Side-chain swaps in a nanobody against a Sphingobacterium response regulator

Target, a response regulator from Sphingobacterium: MKRKKIFICDDDRGITDMLQMIFQLSDVDVVVENNSVLAYDAIVRLMPDVVIVDLWMPVVSGDLLIKNIKGNPLLRDVYVICISASRDGKAVATEAGADRFIAKPFDLDDVLHAIDEGPGIKII

Starting nanobody, numbered sequentially along the chain: QVQLQESGGGLVQPGGSLRLSCAASGSISSDDAAGWYRQAPGKQREPVAISLFGDITAYAEPVKGRFTISRDNAQNKVYLQMNSLKPEDTAVYYCWLFRIKTLESSWGQGTQVTVSS

A model of the two together, with the target as the first chain:
């Protein structure tokens, strides 16, 4: 059985802990990376179905990570959801190639809806 | 940062019941997420149950229909009612709280549950 895989990159451990718990209770595999430097290589190895990425991270920004994902032909089917508190975050994420943008603070329902509507993965 | 303290663990025979309680040192909002994890010897910590928005709950497959998470936000308490306990439910159970306004999670120290004849 091939379970869908969700990769979460956000240096905010509170958000990643919450999302990880929700996804771990669902019929999906979830991997969390709080260190943006390690994220791209982990994504290439994992080949996830969904990447949830924060825009503002130290060292490697979320927009650079998104551009790297979308520029890699092996990752072209990866659905990228960007979550950010940035006022200009939607424009930045869209220009980088994100498939969906969600503003912080967010409703959890918005995240779950995005994963359902885009890649068609039902959570809870 | 909120501190969490679990209680209600212990030794119980298969088929028995226990009710775990988790006391929070601060207020629990209806928008906060609360949950329970467990860790059996030699295994990774795994999620058991989560309560979202006060009325949305989800459970790990092995415990569905046997465990019920609930909370009393007025008393800053989270509960896990565990029925029809099996030896494989033996683990340390940890309370978890995610506060939406601060985006911080907190963990309790754990309470041992042992299911053995």

All structures and binding outcomes here come from prediction, and none has been measured.

Step 1. The binder bearing Phe53Pro, in CDR2, is predicted to engage the target more tightly than the starting design does. Phe53 rests against the target's Leu108 and Asp109, whereas proline touches only Leu108. The contacts alone do not explain the gain, though proline may steady the loop while keeping a nonpolar surface against the leucine. This variant becomes the parent, the design on which further swaps are made.

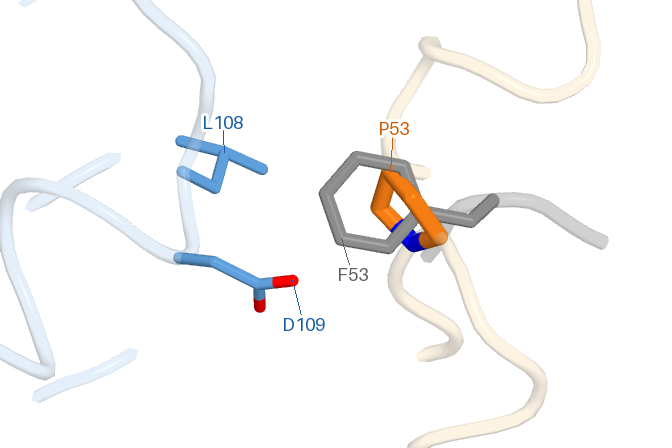
Phe53Pro beside the target's Leu108 and Asp109, with the old side chain in gray, the new one in orange and target residues in blue. The close-ups each come from a single predicted structure, whose polar contacts are dashed; the text follows the consensus of the predictions, so the two can differ.

Step 2. With Ile100Met in CDR3, the predicted interface is about as good as the parent's. Both side chains lie against the target's Phe106, so one aliphatic residue replaces another without finding a new partner. The parent keeps Ile100.

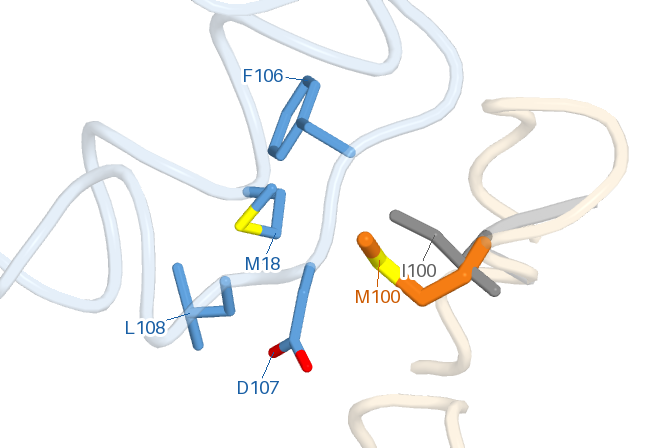
Ile100Met with the target's Met18, Phe106, Asp107 and Leu108.

Step 3. Carrying Gly35Asn in CDR1, the binder forms a far weaker predicted interaction than the parent. Gly35 only grazes the target's Met21, and the asparagine variant cannot be placed on the target with confidence. A polar side chain may find neither room nor a hydrogen-bond partner beside that methionine. Glycine stays.

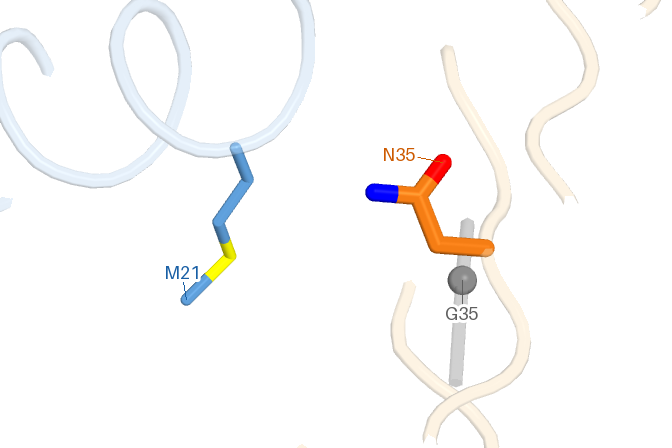
Gly35Asn near the target's Met21.

Step 4. The likely effect of Pro53Ala is that binding gets weaker. The parent's proline meets the target's Leu108, while the alanine variant has no dependable binding geometry. Alanine offers less surface than either proline or phenylalanine and lacks proline's hold on the backbone, so small size alone seems not to account for step 1. Pro53 is retained.

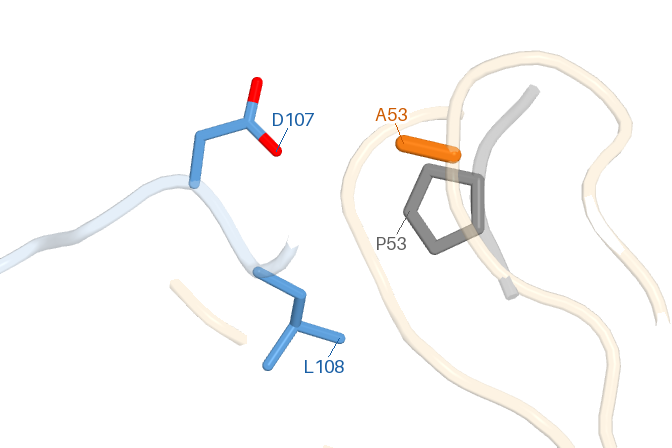
Pro53Ala with the target's Asp107 and Leu108.

Step 5. Of the parent and the Ile100Phe variant, the better predicted binder is the variant. Isoleucine reaches only the target's Phe106, but the phenyl ring also meets Met18, Asp107 and Leu108. Elsewhere, the binder's Leu52 gains contact with target Leu108, and its Leu103 with target Lys104 and Phe106. A broad, flat ring appears to bridge the target's helix and neighboring loop, helping the surrounding residues settle. Phe100 is carried forward.

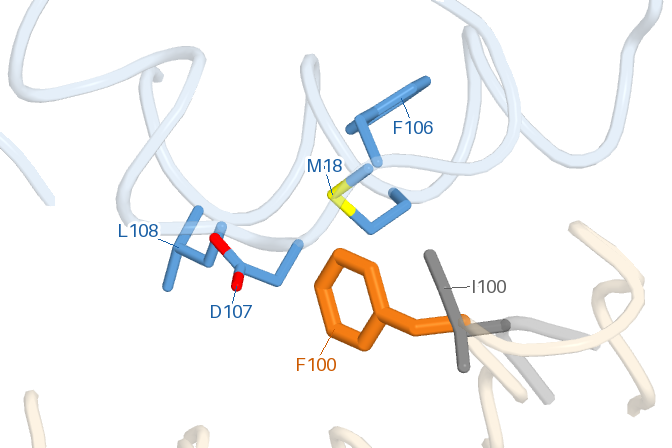
Ile100Phe among the target's Met18, Phe106, Asp107 and Leu108.

Step 6. With Phe100Ile/Ser105His, both in CDR3, this binder is expected to grip the target far worse. In the parent, Phe100 covers the target's patch around Met18 and Phe106, and Ser105 lies against target Gly14. The variant yields no trustworthy complex. Undoing step 5 presumably costs something, but the earlier Ile100 design does dock with Ser105, which suggests that histidine adds trouble of its own. Neither swap is kept.

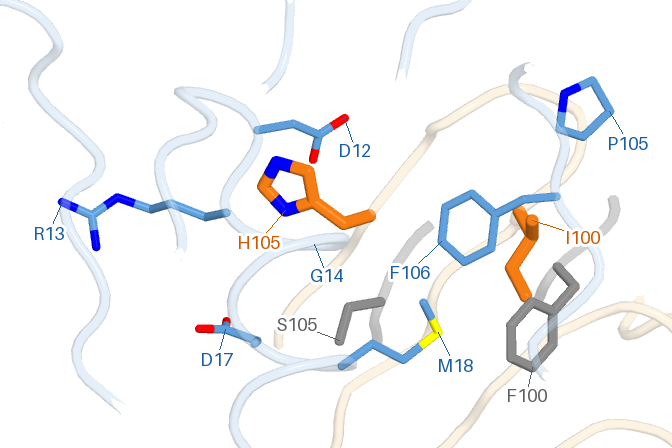
Phe100Ile/Ser105His with target residues including Gly14, Asp17, Met18 and Phe106.

Step 7. The binder bearing Phe98Tyr, in CDR3, is modelled as engaging the target less tightly than the parent does. Both rings sit on the target's Gly14, Ile15 and Met18, and the binder's Leu103 even picks up target Pro105. The contacts therefore do not account for the decline. One possibility is that the added hydroxyl is poorly accommodated on this nonpolar stretch of helix. Phe98 remains.

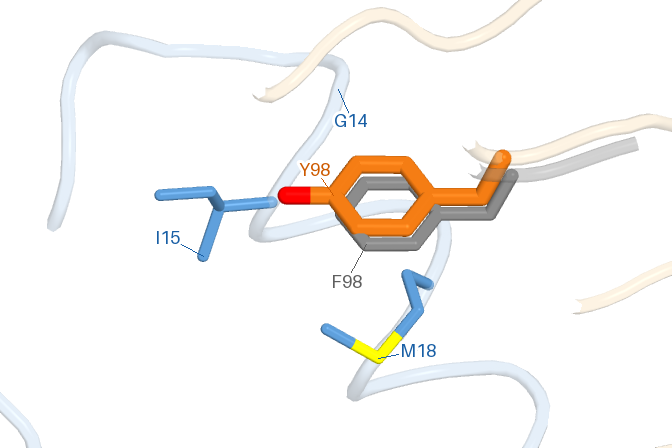
Phe98Tyr against the target's Gly14, Ile15 and Met18.

Step 8. For Gly35Arg, the predicted interface is far worse than the parent's. Glycine's slight contact with the target's Met21 gives way to a complex that cannot be modelled reliably. Asparagine and arginine differ in length and charge yet fare alike, which points to a shortage of space, although both are also polar. The parent is unchanged.

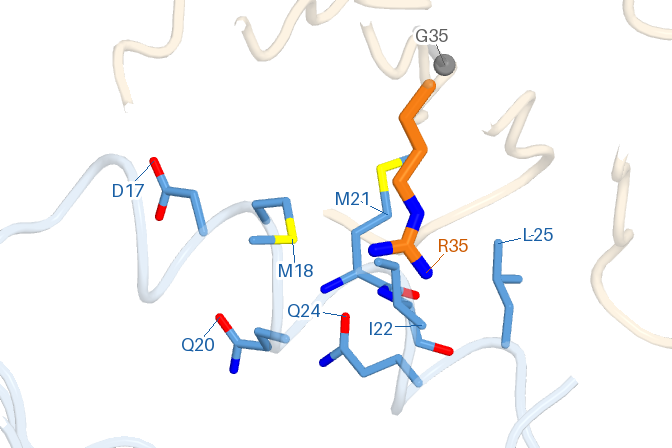
Gly35Arg laid onto the earlier design's pose, with Met21 and nearby target residues from Asp17 to Leu25.

Step 9. Carrying Phe100Arg, the binder forms an interaction that is computed to be weaker than the parent's. Arginine touches the target's Pro105, hydrogen-bonds to the backbone of Phe106 and makes a salt bridge with Asp107, but gives up Met18 and Leu108. The binder's Ser105 trades packing on target Gly14 for a hydrogen bond to its backbone. Its Leu103 also loses target Phe106, and its Trp107 loses a hydrogen bond to target Asp17. The new polar bonds, which must compete with water, apparently do not repay these losses. Phe100 stays.

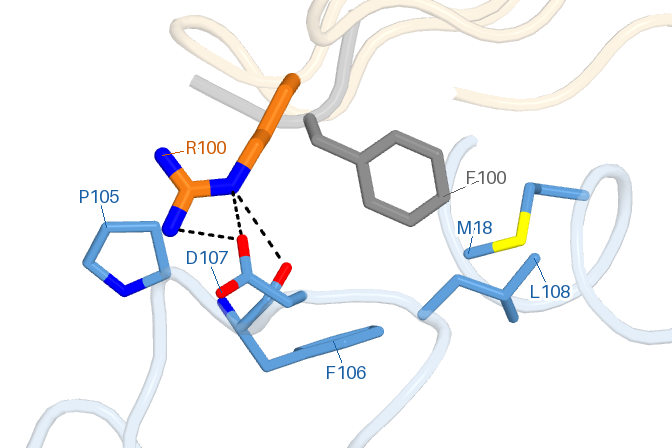
Phe100Arg with the target's Met18, Pro105, Phe106, Asp107 and Leu108.

Step 10. The likely effect of Ala58Leu, in CDR2, is that binding gets stronger. Both residues contact the target's Leu25, and with leucine in place the binder's Ile56 also reaches target Ile124. The larger side chain probably buries more of Leu25 and closes up this hydrophobic edge of the interface. The variant becomes the parent.

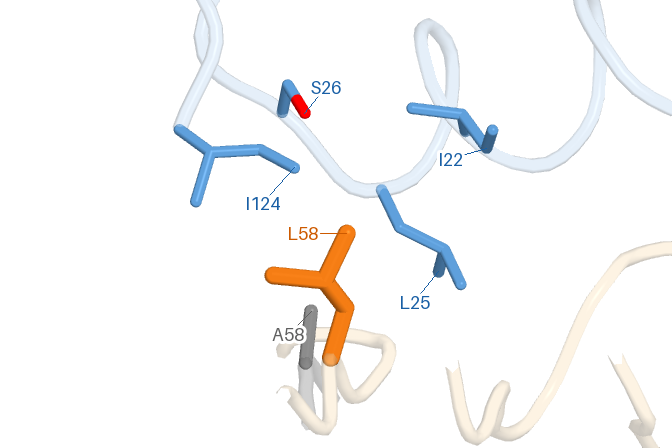
Ala58Leu with the target's Ile22, Leu25, Ser26 and Ile124.

Step 11. Between the parent and the Phe98Ile variant, the better predicted binder is the parent, by a wide margin. Isoleucine keeps the target's Gly14 and Met18 but no longer reaches Ile15, and the binder's Leu103 loses target Lys104 and Phe106. Hydrophobicity alone seems insufficient here. A flat ring can lie close to a helix at a glycine, and it may also support the rest of CDR3. The swap is dropped.

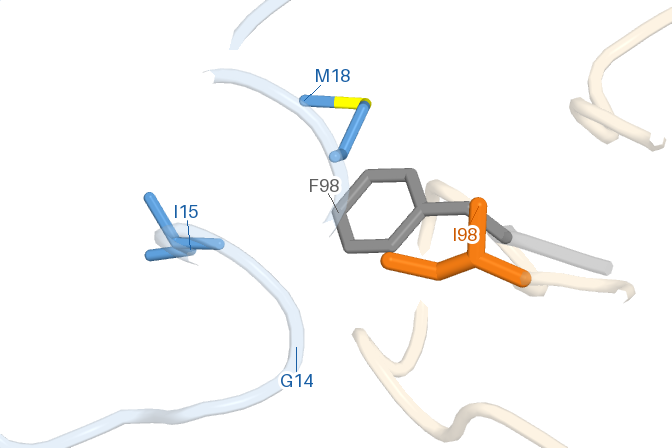
Phe98Ile beside the target's Gly14, Ile15 and Met18.

Step 12. With Leu58Trp/Tyr59Arg, both in CDR2, this binder's predicted grip on the target is far worse. In the parent, Leu58 presses on the target's Leu25 and Tyr59 just brushes it, while the variant finds no convincing placement. Tryptophan could be too bulky, or arginine could disturb the local structure, and the pair does not separate these explanations. Both are discarded.

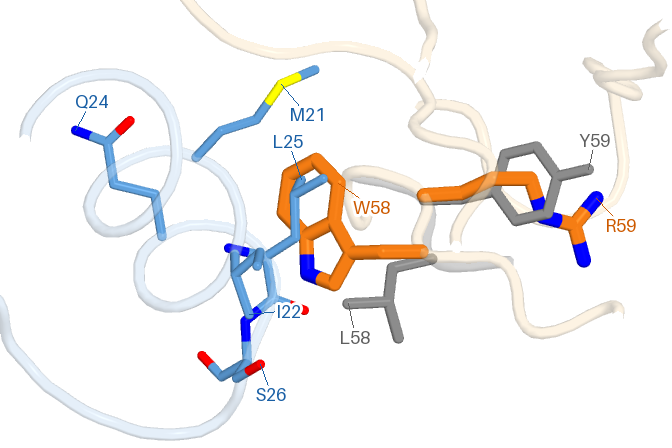
Leu58Trp/Tyr59Arg laid onto the earlier design's pose, with the target's Met21, Ile22, Gln24, Leu25 and Ser26.

Step 13. The binder bearing Leu58Trp/Phe100Ile is expected to engage the target far less tightly than the parent does. It replaces both the leucine on the target's Leu25 and the ring that, in this parent, lies on Met18, Asp107 and Leu108. No reliable complex emerges. Tryptophan at 58 is a suspect, being shared with step 12, but it is never tried alone, and step 5 already favors phenylalanine over isoleucine at 100. The parent stands.

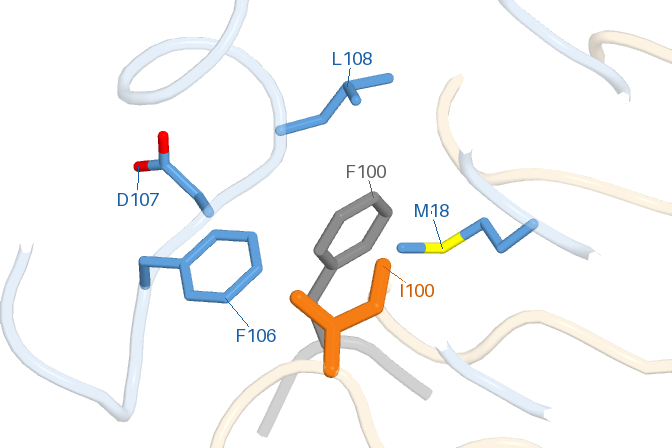
The Phe100Ile swap of this pair, with the target's Met18, Phe106, Asp107 and Leu108.

Step 14. For Phe100Met, the interface is likely worse than the parent's. Methionine touches only the target's Phe106, as in step 2, and leaves the ring's partners Met18, Asp107 and Leu108 behind. A narrow, flexible chain seems unable to span this patch. Phenylalanine is kept.

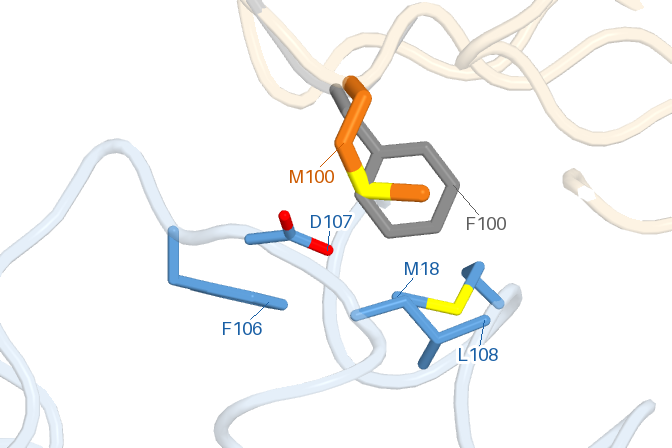
Phe100Met near the target's Met18, Phe106, Asp107 and Leu108.

Step 15. Carrying Leu103Met/Ser105Gln, both in CDR3, the binder forms a stronger predicted interaction than the parent. Met103 keeps leucine's contacts with the target's Ile15, Pro105 and Phe106, though not Lys104. Where Ser105 only skims target Gly14 and Asp17, the longer glutamine rests on both and hydrogen-bonds to Asp17. That bond is a plausible source of the gain, but neither swap is tested alone, so the credit belongs to the pair. Both are carried forward.

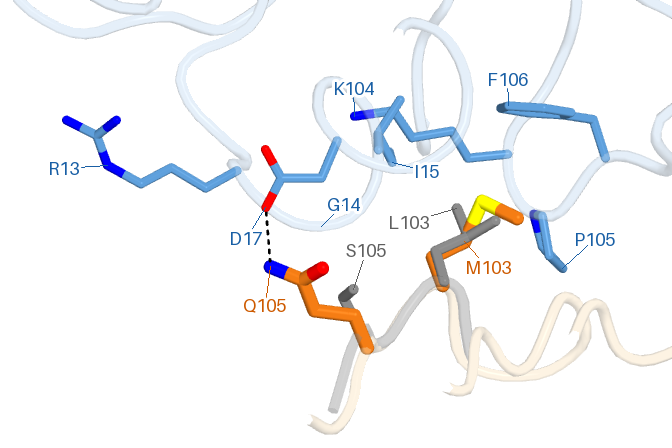
Leu103Met/Ser105Gln with target residues including Gly14, Ile15, Asp17, Pro105 and Phe106.

Step 16. The likely effect of Leu58Ser is that binding gets much weaker. Serine makes a hydrogen bond to the backbone of the target's Leu25 but gives up leucine's packing against that residue. Together with step 10, this suggests that nonpolar coverage matters more here than a polar bond. Leu58 stays.

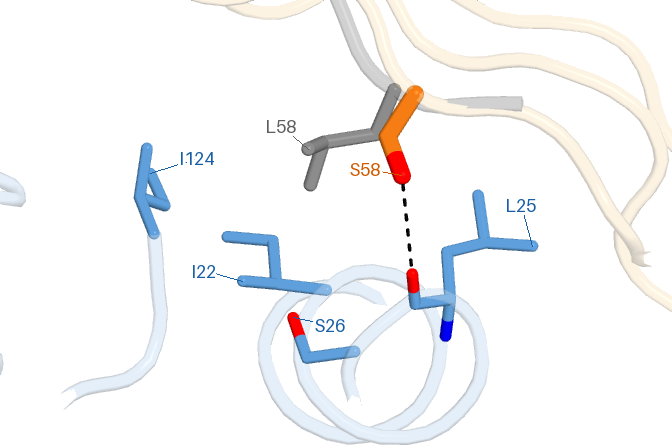
Leu58Ser with the target's Ile22, Leu25, Ser26 and Ile124.

The best design overall comes from step 15 and carries Phe53Pro/Ala58Leu/Ile100Phe/Leu103Met/Ser105Gln. It is predicted to bind far better than the starting nanobody, with a confidently modelled interface.

Final sequence: QVQLQESGGGLVQPGGSLRLSCAASGSISSDDAAGWYRQAPGKQREPVAISLPGDITLYAEPVKGRFTISRDNAQNKVYLQMNSLKPEDTAVYYCWLFRFKTMEQSWGQGTQVTVSS

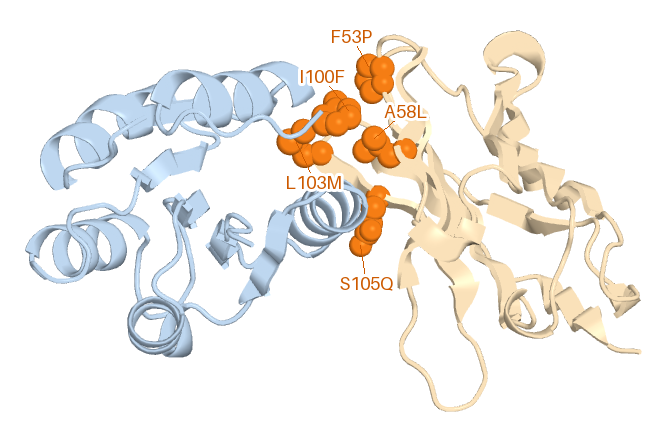
The whole final complex, with the target in pale blue, the binder in pale orange and side chains that differ from the start as orange spheres.

The predictions favor broad hydrophobic coverage of the target's helical face from Gly14 to Leu25, together with the adjacent Pro105 to Leu108 segment. The binder's framework Tyr37 and Pro47, with Ile50 and Trp96, surround target Met21, while its Leu52 meets target Ile22 and Leu108 and its Ile56 meets Ile124. These binder positions are never swapped, so their importance is inferred from contacts alone.

Among the residues tried, the models prefer phenylalanine at binder position 98, over the target's Gly14, Ile15 and Met18, and at 100, between Met18 and the Phe106 to Leu108 stretch. They prefer leucine at 58 against target Leu25, glycine at 35 beside target Met21, and proline at 53, perhaps for loop shape since it is not among the final contacts. Met103 and Gln105 are favored as a pair. The final hydrogen bonds center on target Asp17, whose partners are the binder's Gln105 and, through the aspartate's backbone, Tyr37.

The predictions argue against polar side chains at 35, alanine at 53, tyrosine at 98 and aliphatic replacements for either phenylalanine. Trp58, Arg59 and His105 warrant caution, although each appears only in a double swap. Above all, the models disfavor trading hydrophobic packing for a hydrogen bond or salt bridge, as with Ser58 and Arg100.